# Editing a nanobody against a clostridial thioredoxin-like protein

Our target was a thioredoxin-like fold domain-containing protein from Clostridia.

Target sequence: MNIKVLGSGCMKCNKLEELVKEVVGEMGVDAKIEKITDIKEIAKTGILMTPGLVIDNEVKASGKLPSKAEVTQMITSVLAK

Starting nanobody, numbered sequentially along the chain: QVQLQESGGGLVQAGGSLRLSCAASGTSIRIYNAGWYRQAPGKEREFVAAIFSSGVISYADSVKGRFTISRDNAKNTVYLQMNSLKPEDTAVYYCAVARYDEDDGEPLLYWGQGTQVTVSS

Modelled complex:
Amino acid sequence: MNIKVLGSGCMKCNKLEELVKEVVGEMGVDAKIEKITDIKEIAKTGILMTPGLVIDNEVKASGKLPSKAEVTQMITSVLAK
Amino acid sequence: QVQLQESGGGLVQAGGSLRLSCAASGTSIRIYNAGWYRQAPGKEREFVAAIFSSGVISYADSVKGRFTISRDNAKNTVYLQMNSLKPEDTAVYYCAVARYDEDDGEPLLYWGQGTQVTVSS
């Protein structure tokens, strides 16, 4: 599982990264978590607002900080594939 | 109050061209990221093109080489030049502007109401 947190070091972006790490650890999922701050890389995803959350190349959130429950659901949904 | 008004849509033959405009009021678009998105009936809205306040530009693979996004800050307008149009480009096209949230404050995202583009074979 490849998880990308998109944002240029903003407070919400840092909180999202920490939240993703917490959920992955609690679920025991083997995931690679990357923080993407380069504007060119962010633009390639097609989002206009940070923070962004991309799981296995699918945009899951843009412009808001999802709740812990929402992140858990997003990861669970990807695992159920 | 930020408002976006799209224009330039219509019916065009395959291989033809259209230029979409998105005129903004209530703010200067210079500090916003801007983008074009489209939605065909029964499909999810999809990314077409973006131009960031930094000047960085991105396109969806399906439109690269055919579409060009630009902005004119003096006219407070974002453009999408669409060339070599295909029937698959038929959709409602939406303009959006968003401000990059640096540390606090509410995210700012505004959408236009959409303009229909229909490409006939």

The structures and effects described here are a structural model's predictions, plausible but untested by experiment.

## A50L

We begin in the binder's CDR2, where A50 only grazed the target's L48. Leucine here was predicted to improve binding, and this candidate became the incumbent. L50 packed against the target's A43, G46 and L48, probably filling space between helix and loop that a methyl group had left empty.

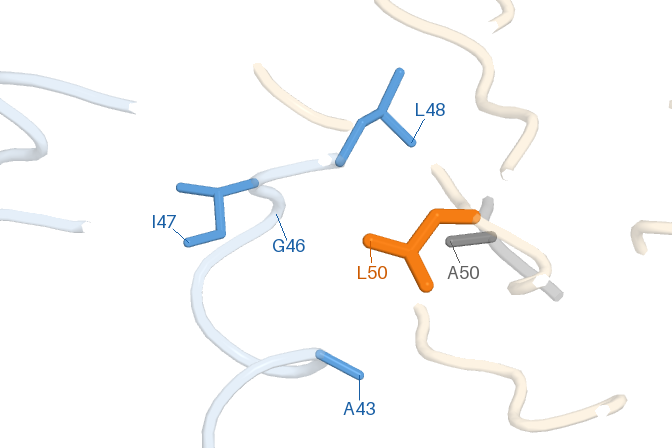
A50L beside the target's A43, G46, I47 and L48, with the old side chain gray, the new one orange and target residues blue. Throughout, dashed lines are the polar contacts of just the one model drawn; the text goes by what most predictions agree on, which may be fewer bonds.

## G105E

In CDR3, G105 made glancing contact with the target's helical K12. Glutamate left predicted binding essentially unchanged, so the incumbent stayed. You might have expected a salt bridge, but E105 hydrogen-bonded to K12 through its backbone, apparently leaving its charge unused.

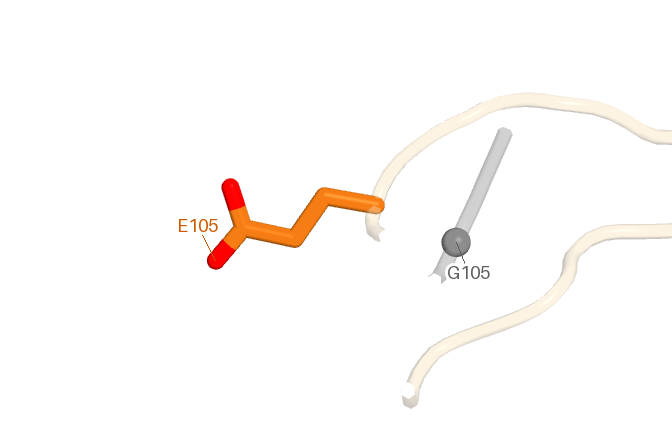
Close-up of G105E, with no target residue near enough to draw.

## G35A

G35, in CDR1, sat at the fringe of the target's L48. Adding a methyl group was predicted to impair binding. A35 did pack against L48, but the binder's N33, Y37 and L50 stopped doing so. The methyl may have nudged that leucine away from its other partners.

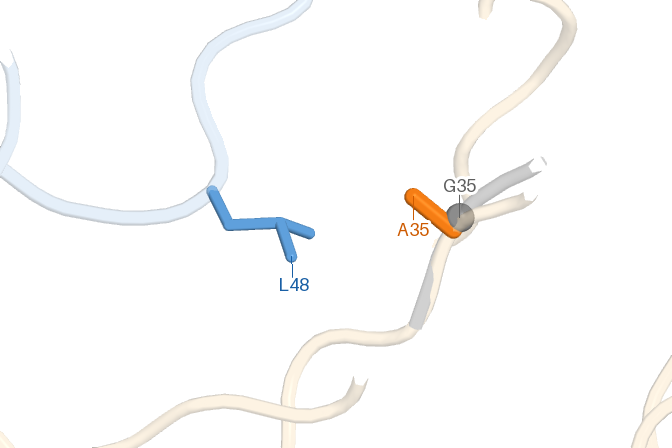
G35A with the target's L48.

## Y100S

Back in CDR3, Y100 lay against the target's M49 and hydrogen-bonded to the backbone of its T50. With serine, the binding prediction held steady. S100 had no lasting target contact, and the binder's N33 and F52 lost their packing on the target's L48. The binder's L109 settled against M49, perhaps compensating.

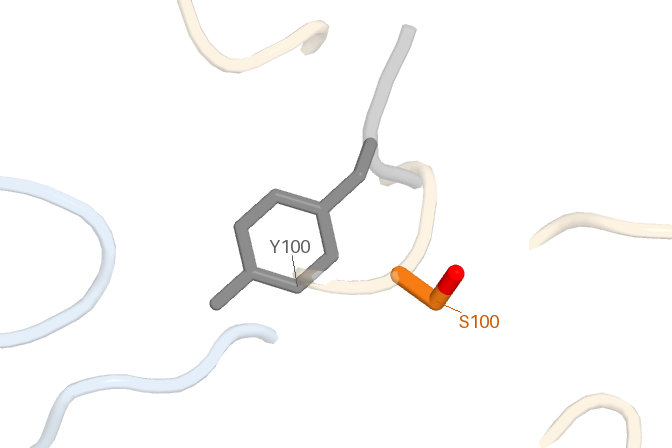
Y100S, with the old binder laid onto the new pose and no target residue near enough to draw.

## L108T

The CDR3 residue L108 only brushed the target's M49. Threonine made no appreciable difference to predicted binding. Its contact was just as faint, suggesting a peripheral position, though the binder's Y100 lost its hydrogen bond to the target's T50. Neither this edit nor Y100S was kept.

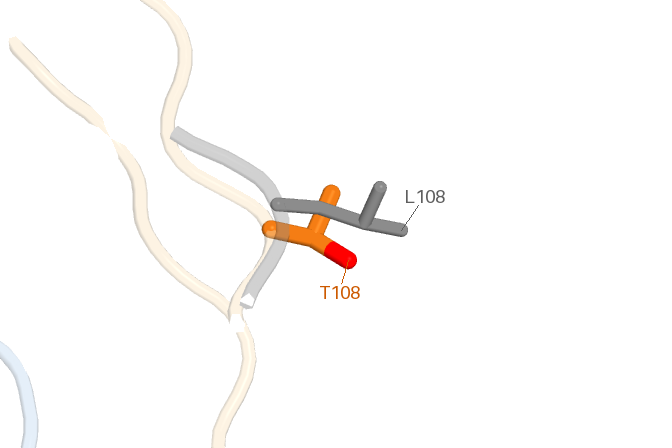
Close-up of L108T, where no target residue lies within drawing range.

## L50A and G105D

This candidate shortened the binder's L50, which rested on the target's A43, G46 and L48, and put aspartate at G105, near the target's K12. Together, the edits were predicted to impair binding.

D105 formed a salt bridge with K12, and its neighbor D104 added a backbone hydrogen bond to it. But A50 hardly reached L48, and the binder's F52 and Y100 lost their links to the target's L48 and T50, respectively. Given our opening comparison, lost leucine packing was the likelier cause; an exposed salt bridge often contributes little.

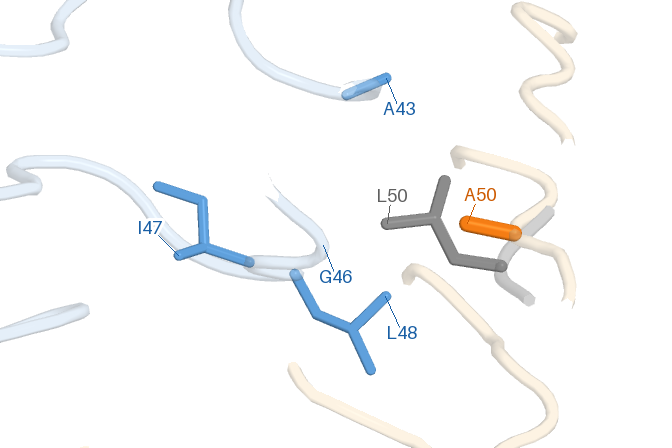
L50A with the target's A43, G46, I47 and L48.

## S58M

S58, in CDR2, touched the target's A43 and hydrogen-bonded to its backbone. Methionine was predicted to impair binding severely. No reliable bound arrangement emerged, so we had no new contacts to inspect. A long side chain without a hydroxyl plausibly both broke the bond and crowded the helix.

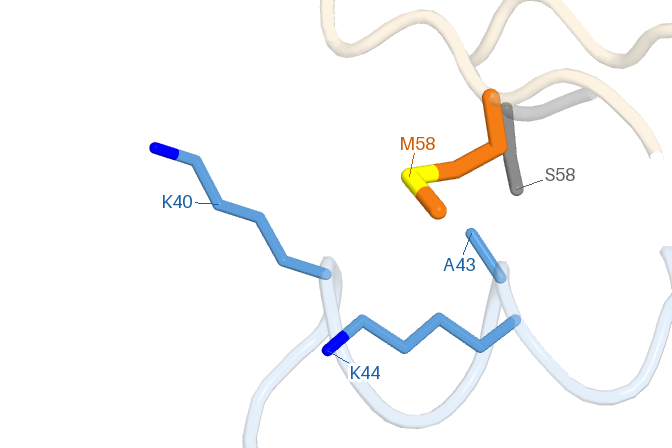
S58M with the target's K40, A43 and K44.

## S54W and A98I

Here CDR2's S54, which skimmed the target's I39, became tryptophan, while CDR3's A98, nestled against the target's L48 and M49, became isoleucine. The pair was predicted to impair binding drastically, and the nanobody could not be placed with confidence. Branched isoleucine may have overfilled a tight spot, but we could not separate its effect from tryptophan's.

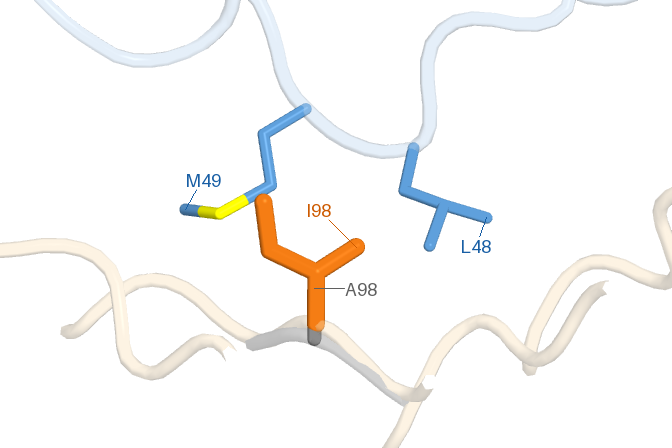
A98I with the target's L48 and M49, the variant laid onto the earlier design's pose.

## R99I

R99, in CDR3, had only a marginal contact with the target's M49. Isoleucine was neutral for predicted binding and was not kept. I99 found no steady partner, the binder's F52 and A98 came off the target's L48, and its Y100 lost the bond to the target's T50. The contacts did not explain why those losses were tolerated.

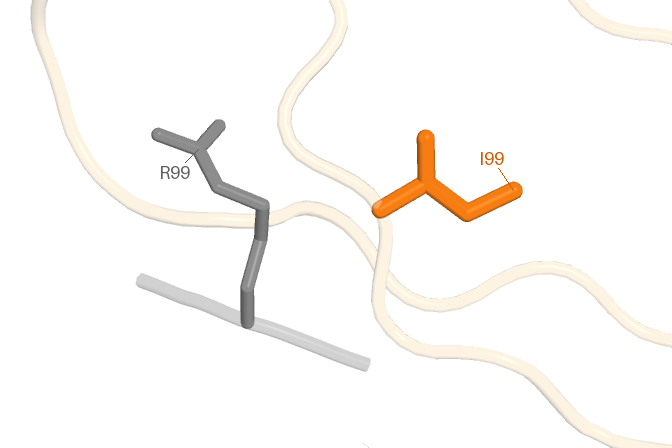
R99I, with the old binder laid onto the new pose and no target residue close enough to show.

## L50I and Y100E

Next, the binder's L50, lying on the target's A43, G46 and L48, became isoleucine, and Y100, which engaged the target's M49 and T50 backbone, became glutamate. This combination was predicted to impair binding, so the incumbent still carried only A50L.

I50 kept leucine's partners, and E100 hydrogen-bonded to T50. The binder's L109 took up packing on M49, while F52 lost L48. Isoleucine's different branching or the cost of partly burying a carboxylate could have been responsible; neither edit was tested alone.

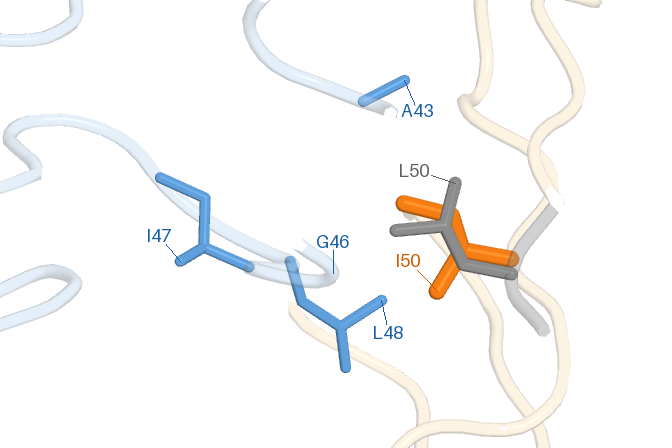
L50I with the target's A43, G46, I47 and L48.

## F52Y

The ring of F52, in CDR2, lay against the target's I39, A43 and L48. Tyrosine was predicted to improve binding, giving us a new incumbent. Y52 kept the packing on I39 and A43 and hydrogen-bonded to the backbone of the target's I47. Its hydroxyl probably satisfied an exposed polar group in the loop while the ring still covered the helix.

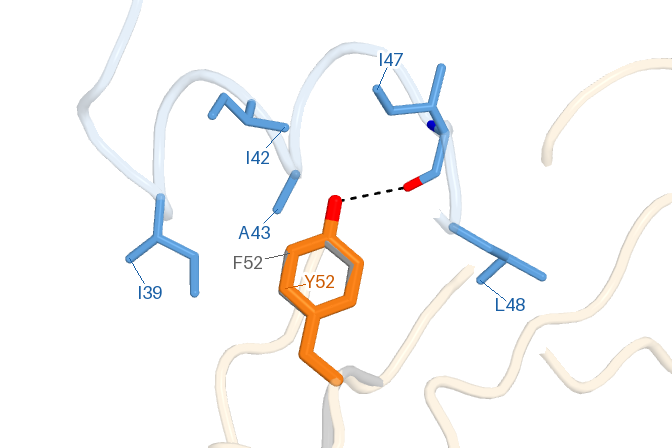
F52Y with the target's I39, I42, A43, I47 and L48.

## Y100V

In this incumbent, the binder's Y100 hydrogen-bonded to the target's T50 backbone. Predicted binding was about the same with valine, and the incumbent stood. V100 exchanged that bond for packing on the target's M49. As with serine, the result suggested that tyrosine was dispensable here.

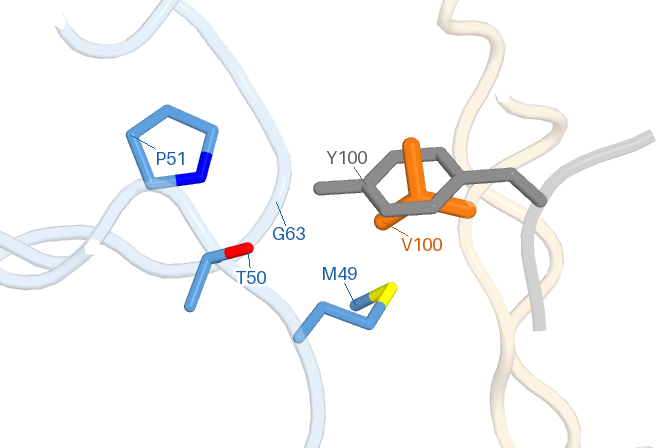
Y100V with the target's M49, T50, P51 and G63.

## A96Y

At the base of CDR3, A96 just reached the target's L48. Tyrosine was predicted to impair binding sharply, and the candidate had no trustworthy docked structure. The ring probably had too little room beside L48. Notice that a faint contact need not mean an empty pocket.

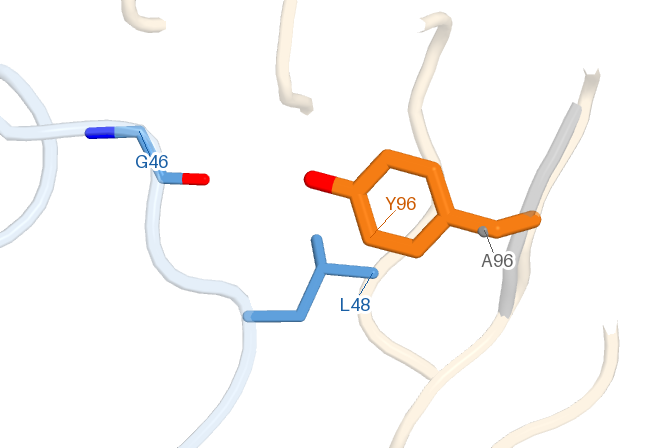
A96Y with the target's G46 and L48, the variant laid onto the earlier design's pose.

## Y100R and P107Y

Both edits fell in CDR3, where Y100 bonded to the target's T50 backbone and P107 rested on its M49. The pair was predicted to improve binding, and both entered the incumbent.

R100 hydrogen-bonded to the backbones of the target's T50 and G63, despite the like charge of its K12 nearby. Y107 spread across the target's M49, S62, G63 and K64. Meanwhile the binder's L50, V56 and A98 lost packing on the target's L48, K40 and M49, respectively. Reaching the neighboring strand and loop likely outweighed those losses, though we could not credit either edit individually.

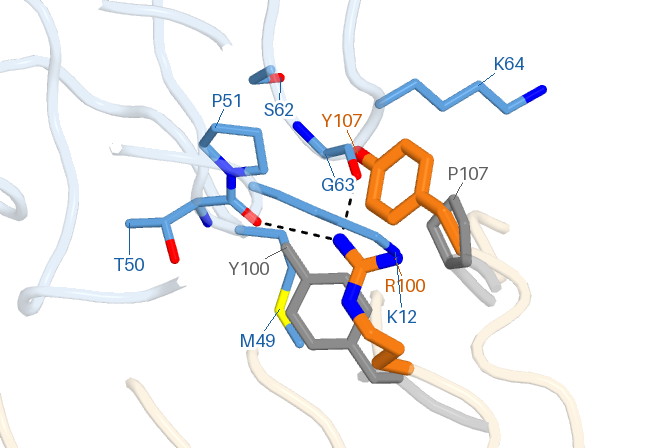
Y100R and P107Y with the target's K12, M49, T50, S62, G63 and K64.

## S28T

S28, in CDR1, had no persistent contact with the target. Threonine left the binding prediction where it was and was not adopted. T28 also stayed clear of the interface, so its extra methyl presumably had nothing to meet.

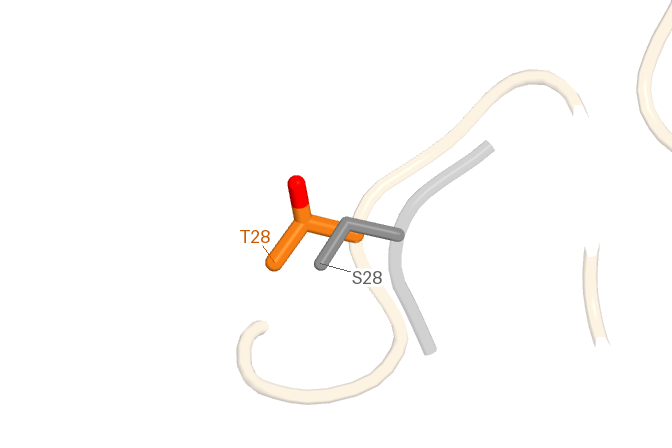
Close-up of S28T, with no target residue near enough to appear.

## A34L and Y52L

Leucine replaced both CDR1's A34, which grazed the target's L48, and CDR2's Y52, which packed on the target's I39, A43 and L48 and bonded to its I47 backbone. These edits were predicted to impair binding and were dropped.

L34 still scarcely met L48, and L52 retained only I39, although the binder's L50 regained L48. Losing the ring and hydroxyl was a likely cause, but A34L may have contributed.

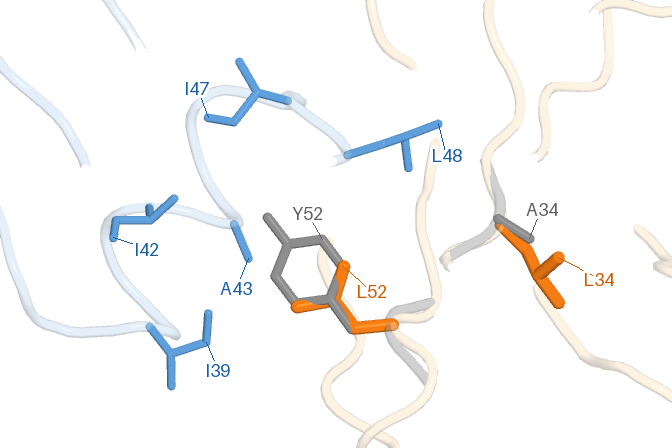
Y52L and A34L with the target's I39, I42, A43, I47 and L48.

## The resulting design

The best design carried A50L, F52Y, Y100R and P107Y. It was predicted to improve binding greatly over the start, with moderate confidence in the modelled interface.

Final sequence: QVQLQESGGGLVQAGGSLRLSCAASGTSIRIYNAGWYRQAPGKEREFVALIYSSGVISYADSVKGRFTISRDNAKNTVYLQMNSLKPEDTAVYYCAVARRDEDDGEYLLYWGQGTQVTVSS

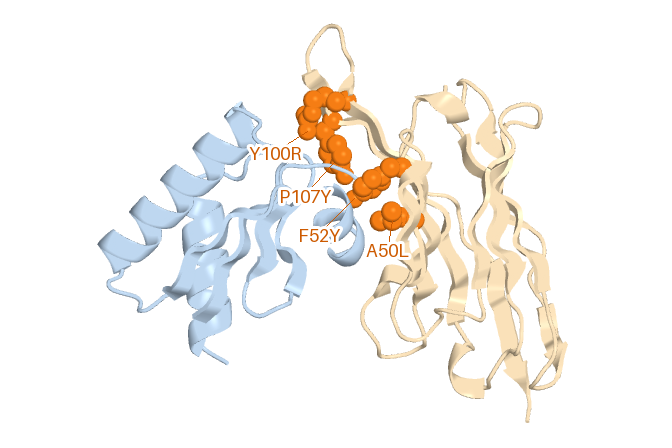
The whole final complex, with the target pale blue, the binder pale orange and side chains that differ from the start as orange spheres.

## What this target wants

So what should you take away? The predictions favored a binder that gripped the target's loop from G46 to T50 and the adjoining helix at I39 and A43, pairing nonpolar packing with hydrogen bonds to the target's backbone.

On the binder, that meant leucine at 50 for packing, tyrosine at 52 for its ring and hydroxyl, and a small hydrogen-bonding serine at 58. N33 and framework Y37 bonded to the loop, while F47 and V56 added nonpolar cover. Arginine at 100 with tyrosine at 107 was favored as a pair, extending the interface toward the target's S62, G63 and K64.

The predictions argued against added bulk at binder positions 35, 58 and 96, and against enlarging 54 and 98 together. Acidic residues at 105 brought no evident benefit, nor did the edits at 28, 99 and 108. Above all, they favored leaving room for the target's L48 and building contacts around it.